The target was an OmpR/PhoB-type domain-containing protein from Streptomyces, possibly represented here by a single domain. Its binding site was largely helical, with nonpolar patches bordered by charged residues. The binder was a 125-residue nanobody. All structures and binding outcomes below are computed predictions, and none was measured in an assay.

Target sequence: MLGRVEWTVDGHPRTIGRRRERLLLGLLLLEMGRPLPMDRLIDLLSDEDERPRSRADLYVNVCRLRASLRRGGADGSVRLVRSGSTYTLTGDPQLVDLHRFTQLVDRAQRGTEPQEVSRLASSALAEWRGAVLEDVASERTRRGVATAFDELLISAQLLRVAAEFKLRNYSSLAAELARLTAEHPEHEMLLAFRAATLYECGRRADALRVLSSARARMAARLGLDLSRGLQDLRGAILRDDPVDHHIFRCGALGAA

Starting nanobody: QVQLVETGGGLVQTGGSLRLSCKASGRTSGLNAMGWFRQAPGKERDFVAKISWSGGSTTYADSVKGRFTISRDNASNMVYLLMNNLKPEDTAVYYCAASRSFLGFDFYPDYVDYWGQGTQVTVSS

Structure prediction before any mutation:
């Protein structure tokens, strides 16, 4: 579901039902083990500009999904349980790419060895194959969850970047950070790592250009100066001082 | 296990302002959203506002749009609710809320995983 909604049987992808049945499955997988109210499912399954769906429509979708899971051989791995006015999909979260990703990121965040943190973050990023629910979700549904997924993705990328920086793998990291800062031109931690990586590669002038360009862009678009952390990093590069302390002070990964 | 502690409630005159604060502590990794609900006497808890954990996305109830602002301090696990132009109808106990749900809790309080103790806001005529 980090991309297309697919099911794998014996290493081979299988088509599970129609678009609406795959969307229903994706929503249940998002909240696996947690009861989803029928009224919320009906709302999330409704397309924009269509007539409101009923509980009878949901019952048909559930019936078709159960049949599709049985035909696909998935009915031994997951169970779709009704309790009152709720549906719950139960099963092993390790069967779901999103929950594998989340668990790998959580382990990486608790890790102390840079090689292990980089390995775990790389394994998590390998689960990410495209936009969440890419093939089935309406724009409204995708927009409703997109911020949480964007935040997860950037957290995993920062874990890997920080670990690779500690391992002094600057050559490969410089190319990756050029791409990441192009995608996130105002993300201060990514800018900090890019400038620091260029500096550690002996490219001090390039590091300073990254920070000057970011300052100009932030002033023009947001009316902001560089953060104190980025200003201190710039100062350290100008003085030819060590930069490790300044990078790891920016708490972009949140408290734990 | 996450603990949420609210501060900043009190008595204020109509048209006045208050800022509520909520400190999240404990195992806060994996939270997807924080926000505020309120409960007037004899009524259900109503959604007020939410903010994504990173602070990038906000949602407001229609009754508070343009008057209330939710924000988050990225460094401190603090969430704030700035309440301007307060009305007697805003009188309620305000609860901090947090969730690990991807689908959010702006429509459905049953998706709130953690609640604070509540702080009273009273708006006098």
């Amino acid at each position: 579901m980090l991309g297309r909604v697919e099911w794998t049987v014996d290493g081979h992808p299988r088509t599970i039902g129609r678009r609406r049945e795959r969307l229903l499955l994706g929503l249940l997988l998002l909240e696996m083990g947690r009861p989803l109210p029928m009224d919320r499912l009906i709302d999330l399954l409704s397309d924009e500009d269509e007539r409101p769906r009923s509980r009878a429509d949901l019952y048909v979708n559930v019936c078709r999904l159960r049949a599709s899971l049985r035909r696909g051989g998935a009915d031994g791995s997951v169970r779709l349980v009704r309790s009152g006015s709720t549906y719950t999909l139960t099963g092993d979260p390790q069967l779901v790419d999103l929950h594998r990703f989340t668990q790998l990121v959580d382990r990486a965040q608790r890790g102390t060895e840079p090689q292990e943190v980089s390995r775990l973050a790389s394994s998590a990023l390998a689960e990410w194959r495209g936009a969440v629910l890419e093939d089935v979700a309406s724009e409204r549904t995708r927009r409703g969850v997109a911020t949480a997924f964007d935040e997860l993705l950037i957290s995993a990328q920062l874990l890997r970047v920080a670990a690779e920086f500690k391992l002094r793998n600057y050559s490969s990291l410089a190319a990756e950070l050029a791409r990441l800062t192009a995608e996130h031109p105002e993300h201060e931690m990514l800018l900090a790592f890019r400038a620091a990586t260029l500096y550690e590669c002996g490219r001090r002038a390039d590091a300073l250009r990254v920070l000057s360009s970011a300052r100009a862009r932030m002033a023009a678009r947001l009316g902001l100066d560089l953060s104190r952390g980025l200003q201190d990093l710039r100062g350290a590069i100008l003085r030819d001082d060590p930069v490790d302390h300044h990078i790891f002070r920016c708490g972009a990964l949140g408290a734990a | 296990q996450v603990q949420l502690v609210e501060t900043g409630g009190g008595l204020v005159q109509t048209g006045g302002s208050l800022r509520l604060s909520c400190k999240a502590s404990g195992r806060t990794s994996g939270l997807n959203a924080m926000g505020w609900f309120r409960q007037a006497p004899g009524k259900e808890r109503d959604f007020v506002a939410k903010i994504s954990w990173s602070g990038g996305s906000t949602t407001y109830a229609d009754s508070v749009k343009g008057r209330f602002t939710i924000s988050r301090d990225n460094a401190s696990n603090m969430v704030y609710l700035l309440m301007n132009n307060l009305k007697p109808e805003d009188t309620a106990v305000y609860y901090c809320a947090a969730s690990r749900s991807f689908l959010g809790f702006d429509f459905y309080p049953d998706y709130v995983d953690y609640w604070g103790q509540g702080t009273q806001v009273t708006v006098s005529s």

Residues are numbered sequentially along each chain, not by an antibody scheme. Initially, CDR3 made most of the contacts, reaching target L30, E31, R34, L36, P37, L44, L98, F149 and L152, while CDR2 met target T147 and E151. All mutations were in the nanobody, and each candidate was compared with the parent sequence, the best design up to that point.

## Candidate 1

L103Y+D113Q, both in CDR3, was predicted to bind worse. In the parent sequence, L103 lay against target E31 and L44, with a backbone hydrogen bond to E31, and D113 formed a salt bridge with target R34. The candidate could not be placed reliably. Added bulk or lost charge may have been responsible, but the two were not separated.

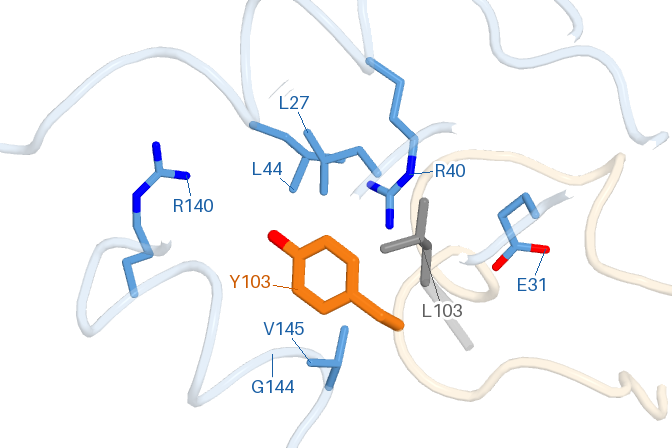
L103Y laid onto the earlier pose near target E31 and L44, with the old side chain gray, the new one orange and target residues blue. Only one of the repeated predictions is pictured each time, with dashes for its possible hydrogen bonds; the discussion ignores those that don't recur across predictions.

## Candidate 2

With S101R in CDR3, predicted affinity fell. The serine had hydrogen-bonded to target E31, and the arginine variant gave no dependable pose. Although arginine can pair with glutamate, it may have been too large here.

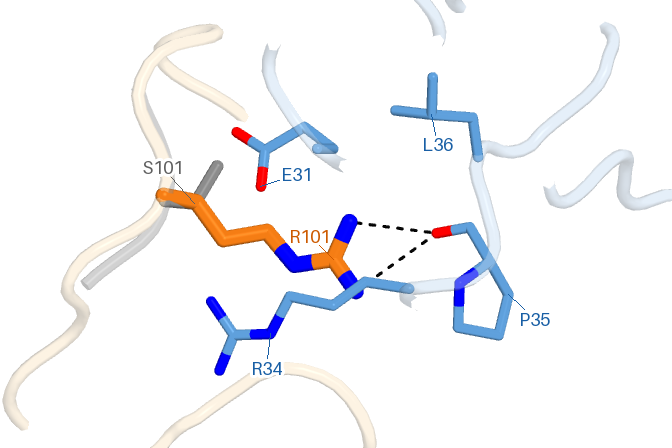
S101R with target E31, R34, P35 and L36.

## Candidate 3

S29L in CDR1 left computed binding essentially unchanged. The serine had only grazed the target, whereas leucine rested against target Q109 and S155 and made a backbone hydrogen bond to Q109. These contacts with polar residues brought no evident benefit, and the mutation was not kept.

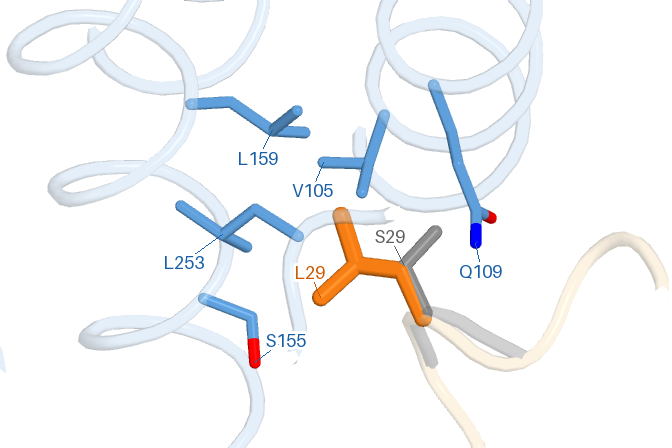
S29L near target Q109 and S155, with the old binder laid onto the new pose.

## Candidate 4

F107L in CDR3 made little difference to predicted affinity. Neither side chain engaged the target consistently, which probably explains the tolerance. The parent sequence was retained.

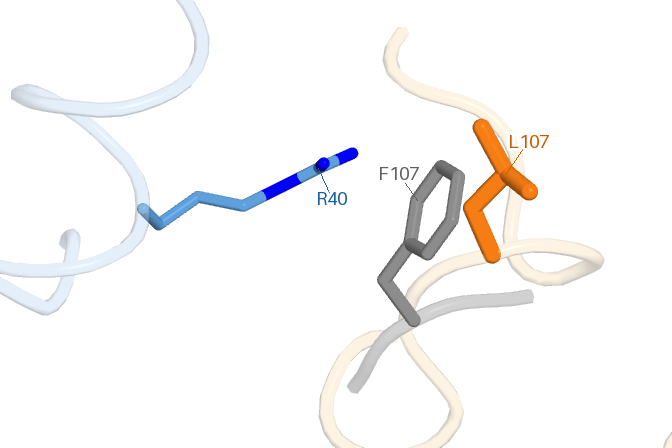
F107L with target R40.

## Candidate 5

D106L+Y111M, both in CDR3, was predicted to boost binding greatly and became the parent sequence. Binder D106 had lacked a stable contact, but leucine settled against target R40 and L44. M111 exchanged the tyrosine's contact with target L36 for P37 and R40, adding a backbone hydrogen bond to R34. Binder L103 now reached L36, while F102 lost target L98 and L152.

Leucine plausibly suited the nonpolar surface better than aspartate, and flexible methionine may have let the loop fit more closely. Neither mutation was tested alone.

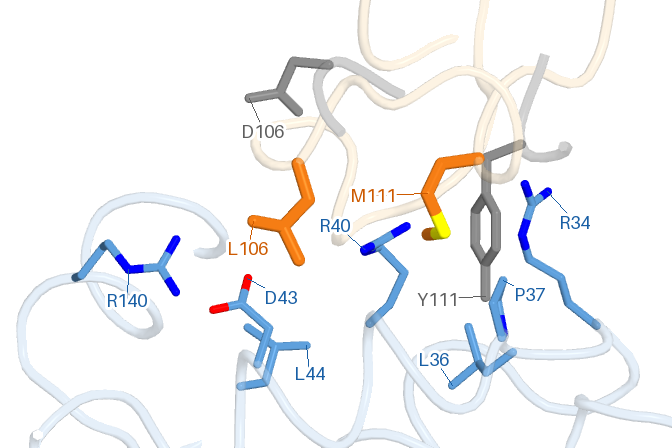
D106L+Y111M with target R34, L36, P37, R40 and L44.

## Candidate 6

Computed binding held about level with G30S+W53S, in CDR1 and CDR2 respectively. Position 30 made no lasting contact in either form, and S53 only brushed target E151. Tryptophan had made no regular contact, so its removal apparently cost little. Neither mutation was kept.

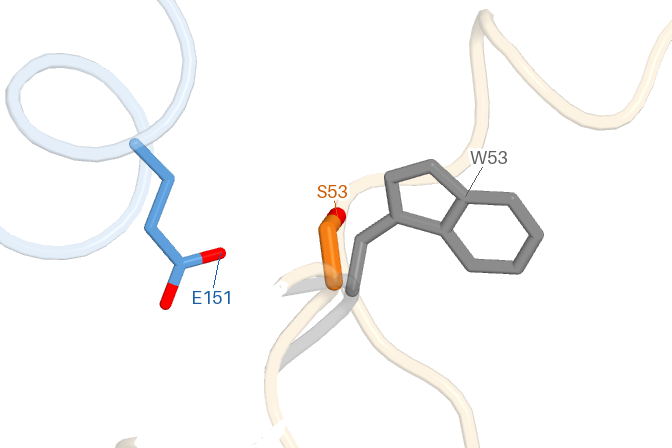
W53S with target E151.

## Candidate 7

S101L in CDR3 was predicted to bind far worse. Leucine cannot provide the serine's side-chain hydrogen bond to target E31, and no reliable pose emerged. Together with S101R, this suggested a need for a small polar residue.

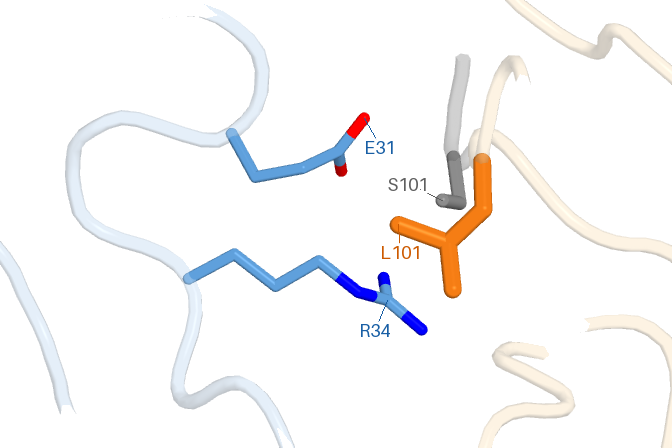
S101L laid onto the earlier pose, with target E31 and R34.

## Candidate 8

For S54F+L103F, in CDR2 and CDR3, computed binding went down. F54 contacted target E151, L152 and S155 but lost the serine's hydrogen bond to E151, although binder S57 gained one. F103 kept most of the leucine's contacts, trading target L36 for V145. The lost hydroxyl or a poorer fit of the ring at 103 could each have contributed.

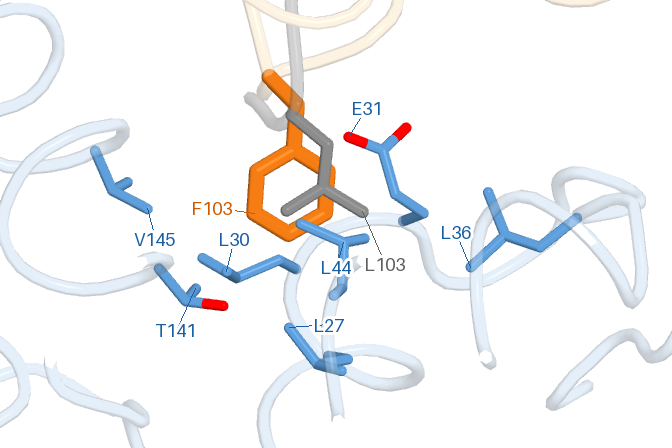
L103F with target L27, L30, E31, L36, L44 and V145.

## Candidate 9

Predicted affinity rose with N32L+V112I, in CDR1 and CDR3, and both were carried forward. N32 had rested on target A148, whereas L32 only skimmed L152. Position 112 lost a faint contact with target R34.

These local changes did not explain the gain, which may have come from an accompanying shift in pose. Binder S52 gained a hydrogen bond to target E151, S101 reached R34 and F102 regained L98, while some contacts were lost, including that of binder L106 with target L44.

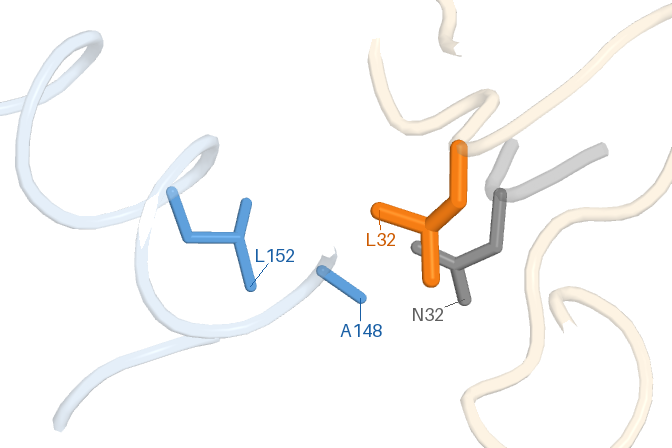
N32L with target A148 and L152.

## Candidate 10

F102N in CDR3 was predicted to diminish binding sharply. The phenylalanine had occupied a mostly nonpolar pocket of target L30, L98, T102, A148, F149 and L152, with its backbone hydrogen-bonded to E31. The asparagine variant had no trustworthy pose, probably because a polar amide was poorly suited to burial there.

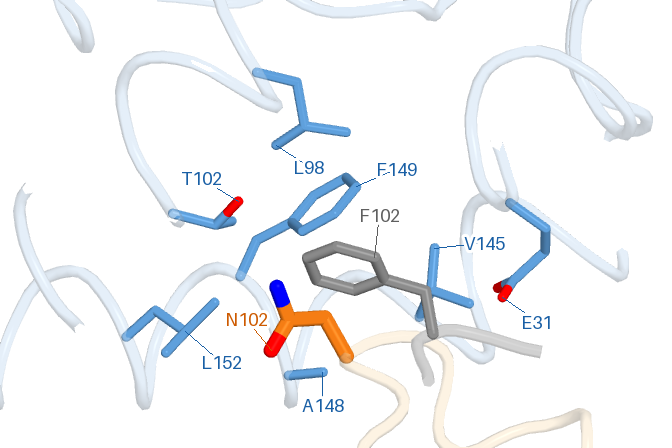
F102N laid onto the earlier pose, with target L98, F149 and L152.

## Candidate 11

S29T+G56A, in CDR1 and CDR2, was predicted to bind about as well as the parent sequence and was not adopted. Position 29 stayed in marginal contact with target D106 and Q109, as did position 56 with target E151. The added methyl groups apparently found little to engage.

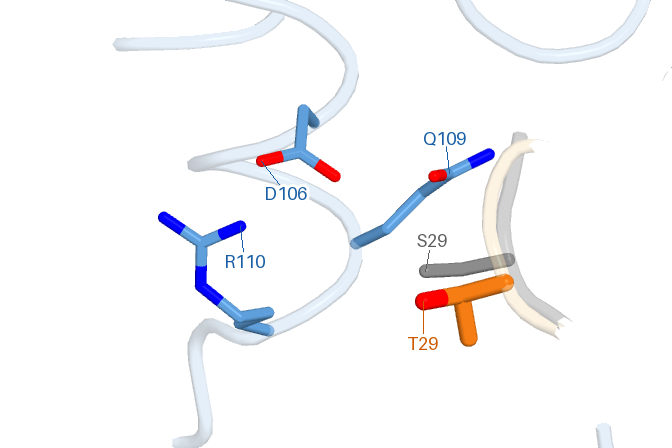
S29T with target D106, Q109 and R110.

## Candidate 12

Computed binding dropped steeply with L103W+L106M in CDR3. W103 retained the leucine's contacts, reached target V145 and hydrogen-bonded to the backbone of target L27. M106 touched target G144, as leucine had. The contacts did not account for the decline. Crowding by tryptophan was plausible, since every candidate with an aromatic residue at 103 fared worse, but each also carried a second mutation.

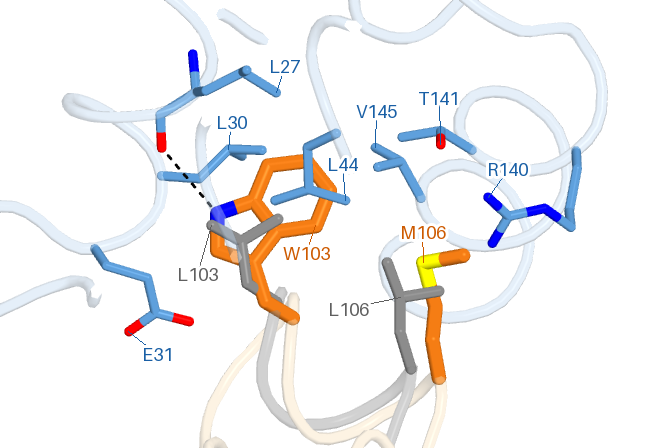
L103W+L106M with target L27, L30, E31, L44 and V145.

## Candidate 13

S52H+F105H, in CDR2 and CDR3, lowered predicted affinity. H52 lay against target T147 and E151 without the serine's hydrogen bond to E151. Binder S54 also lost its bond to E151, although G55 and S57 formed new ones. H105 kept target A148 but lost T147. The rearranged hydrogen bonds or the smaller, more polar ring at 105 may have been unfavorable.

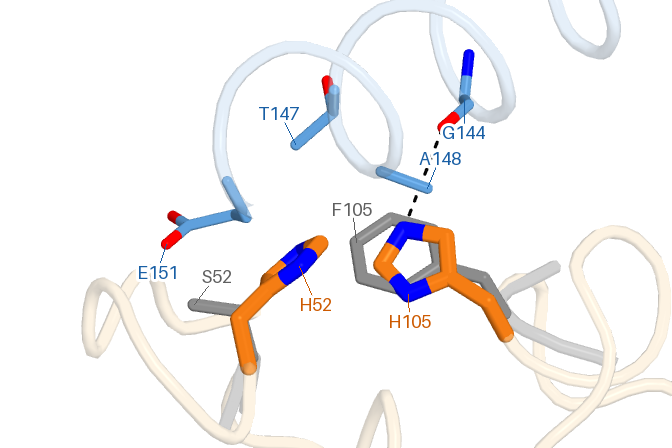
S52H+F105H with target T147, A148 and E151.

## Candidate 14

F102Y in CDR3 had no clear effect on computed binding and was not kept. Tyrosine preserved most of the pocket contacts and hydrogen-bonded to target T102, while binder R27 gained a salt bridge with target D106. The ring remained a hydrophobic anchor, and the new hydrogen bond may simply have offset the cost of burying a hydroxyl.

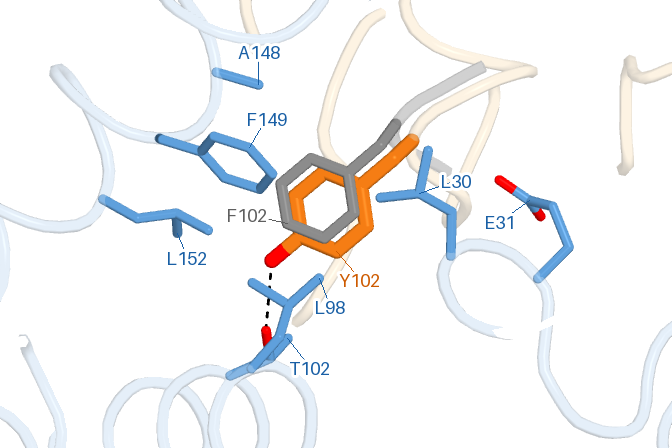
F102Y with target L30, L98, T102, F149 and L152.

## Candidate 15

F102V in CDR3 was predicted to bind better and became the parent sequence. Valine kept target L30 and F149 and gained V145, but gave up L98, T102, A148, L152 and the backbone hydrogen bond to E31. Binder S54 gained a backbone hydrogen bond to target E151, while L103 and Y108 lost target L44. The contacts alone did not explain the improvement, though a compact hydrophobic residue may have let the loops seat more comfortably.

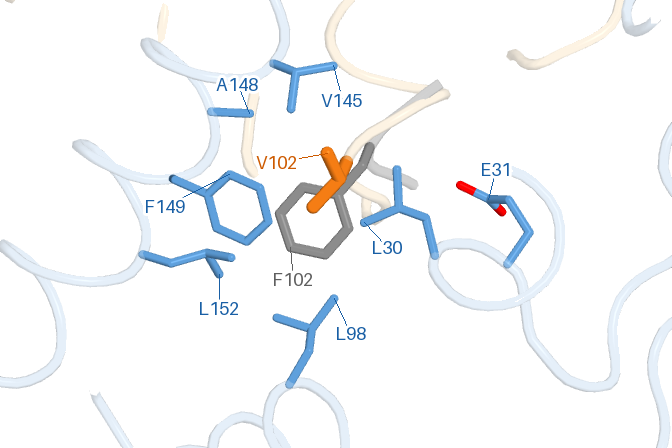
F102V with target L30, V145 and F149.

## Final design and target preferences

The best design carried N32L+F102V+D106L+Y111M+V112I. It was predicted to bind far better than the starting nanobody, with a confidently modelled interface.

Final nanobody: QVQLVETGGGLVQTGGSLRLSCKASGRTSGLLAMGWFRQAPGKERDFVAKISWSGGSTTYADSVKGRFTISRDNASNMVYLLMNNLKPEDTAVYYCAASRSVLGFLFYPDMIDYWGQGTQVTVSS

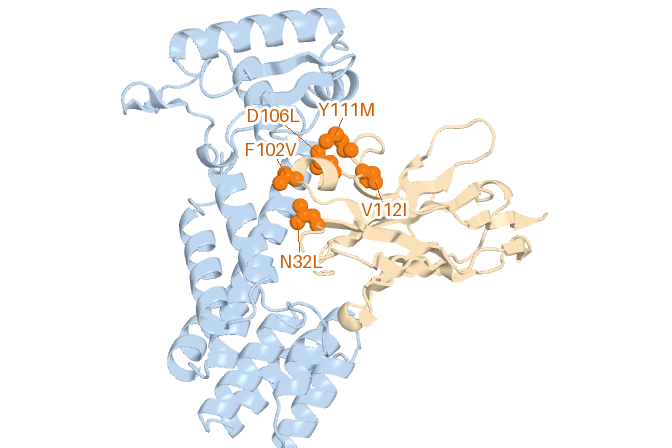
The final complex, with the target pale blue, the binder pale orange and side chains that differ from the start as orange spheres.

The predictions favored a hydrophobic CDR3 core. Binder position 102, facing target L30, V145 and F149, did best with valine and tolerated phenylalanine or tyrosine. Leucine was preferred at 103, against target L27, L30, E31 and L36, and F105 covered target T147 and A148. L106 and M111 were favored as a pair, as were L32 and I112.

Around this core, the favored design used small hydroxyl side chains to meet target glutamates: S101 for E31, and S52 and S54 for E151. Binder D110 and D113 formed salt bridges with target R40 and R34, respectively, and Y108 hydrogen-bonded to target R140, although these interactions were not tested individually.

The predictions argued against large residues at 101 and asparagine at 102. Less conclusively, they disfavored aromatics at 103 and bulky replacements for S52 or S54. The mutations tried at binder positions 29, 30, 53, 56 and 107 offered little, and additional contacts did not by themselves raise predicted affinity.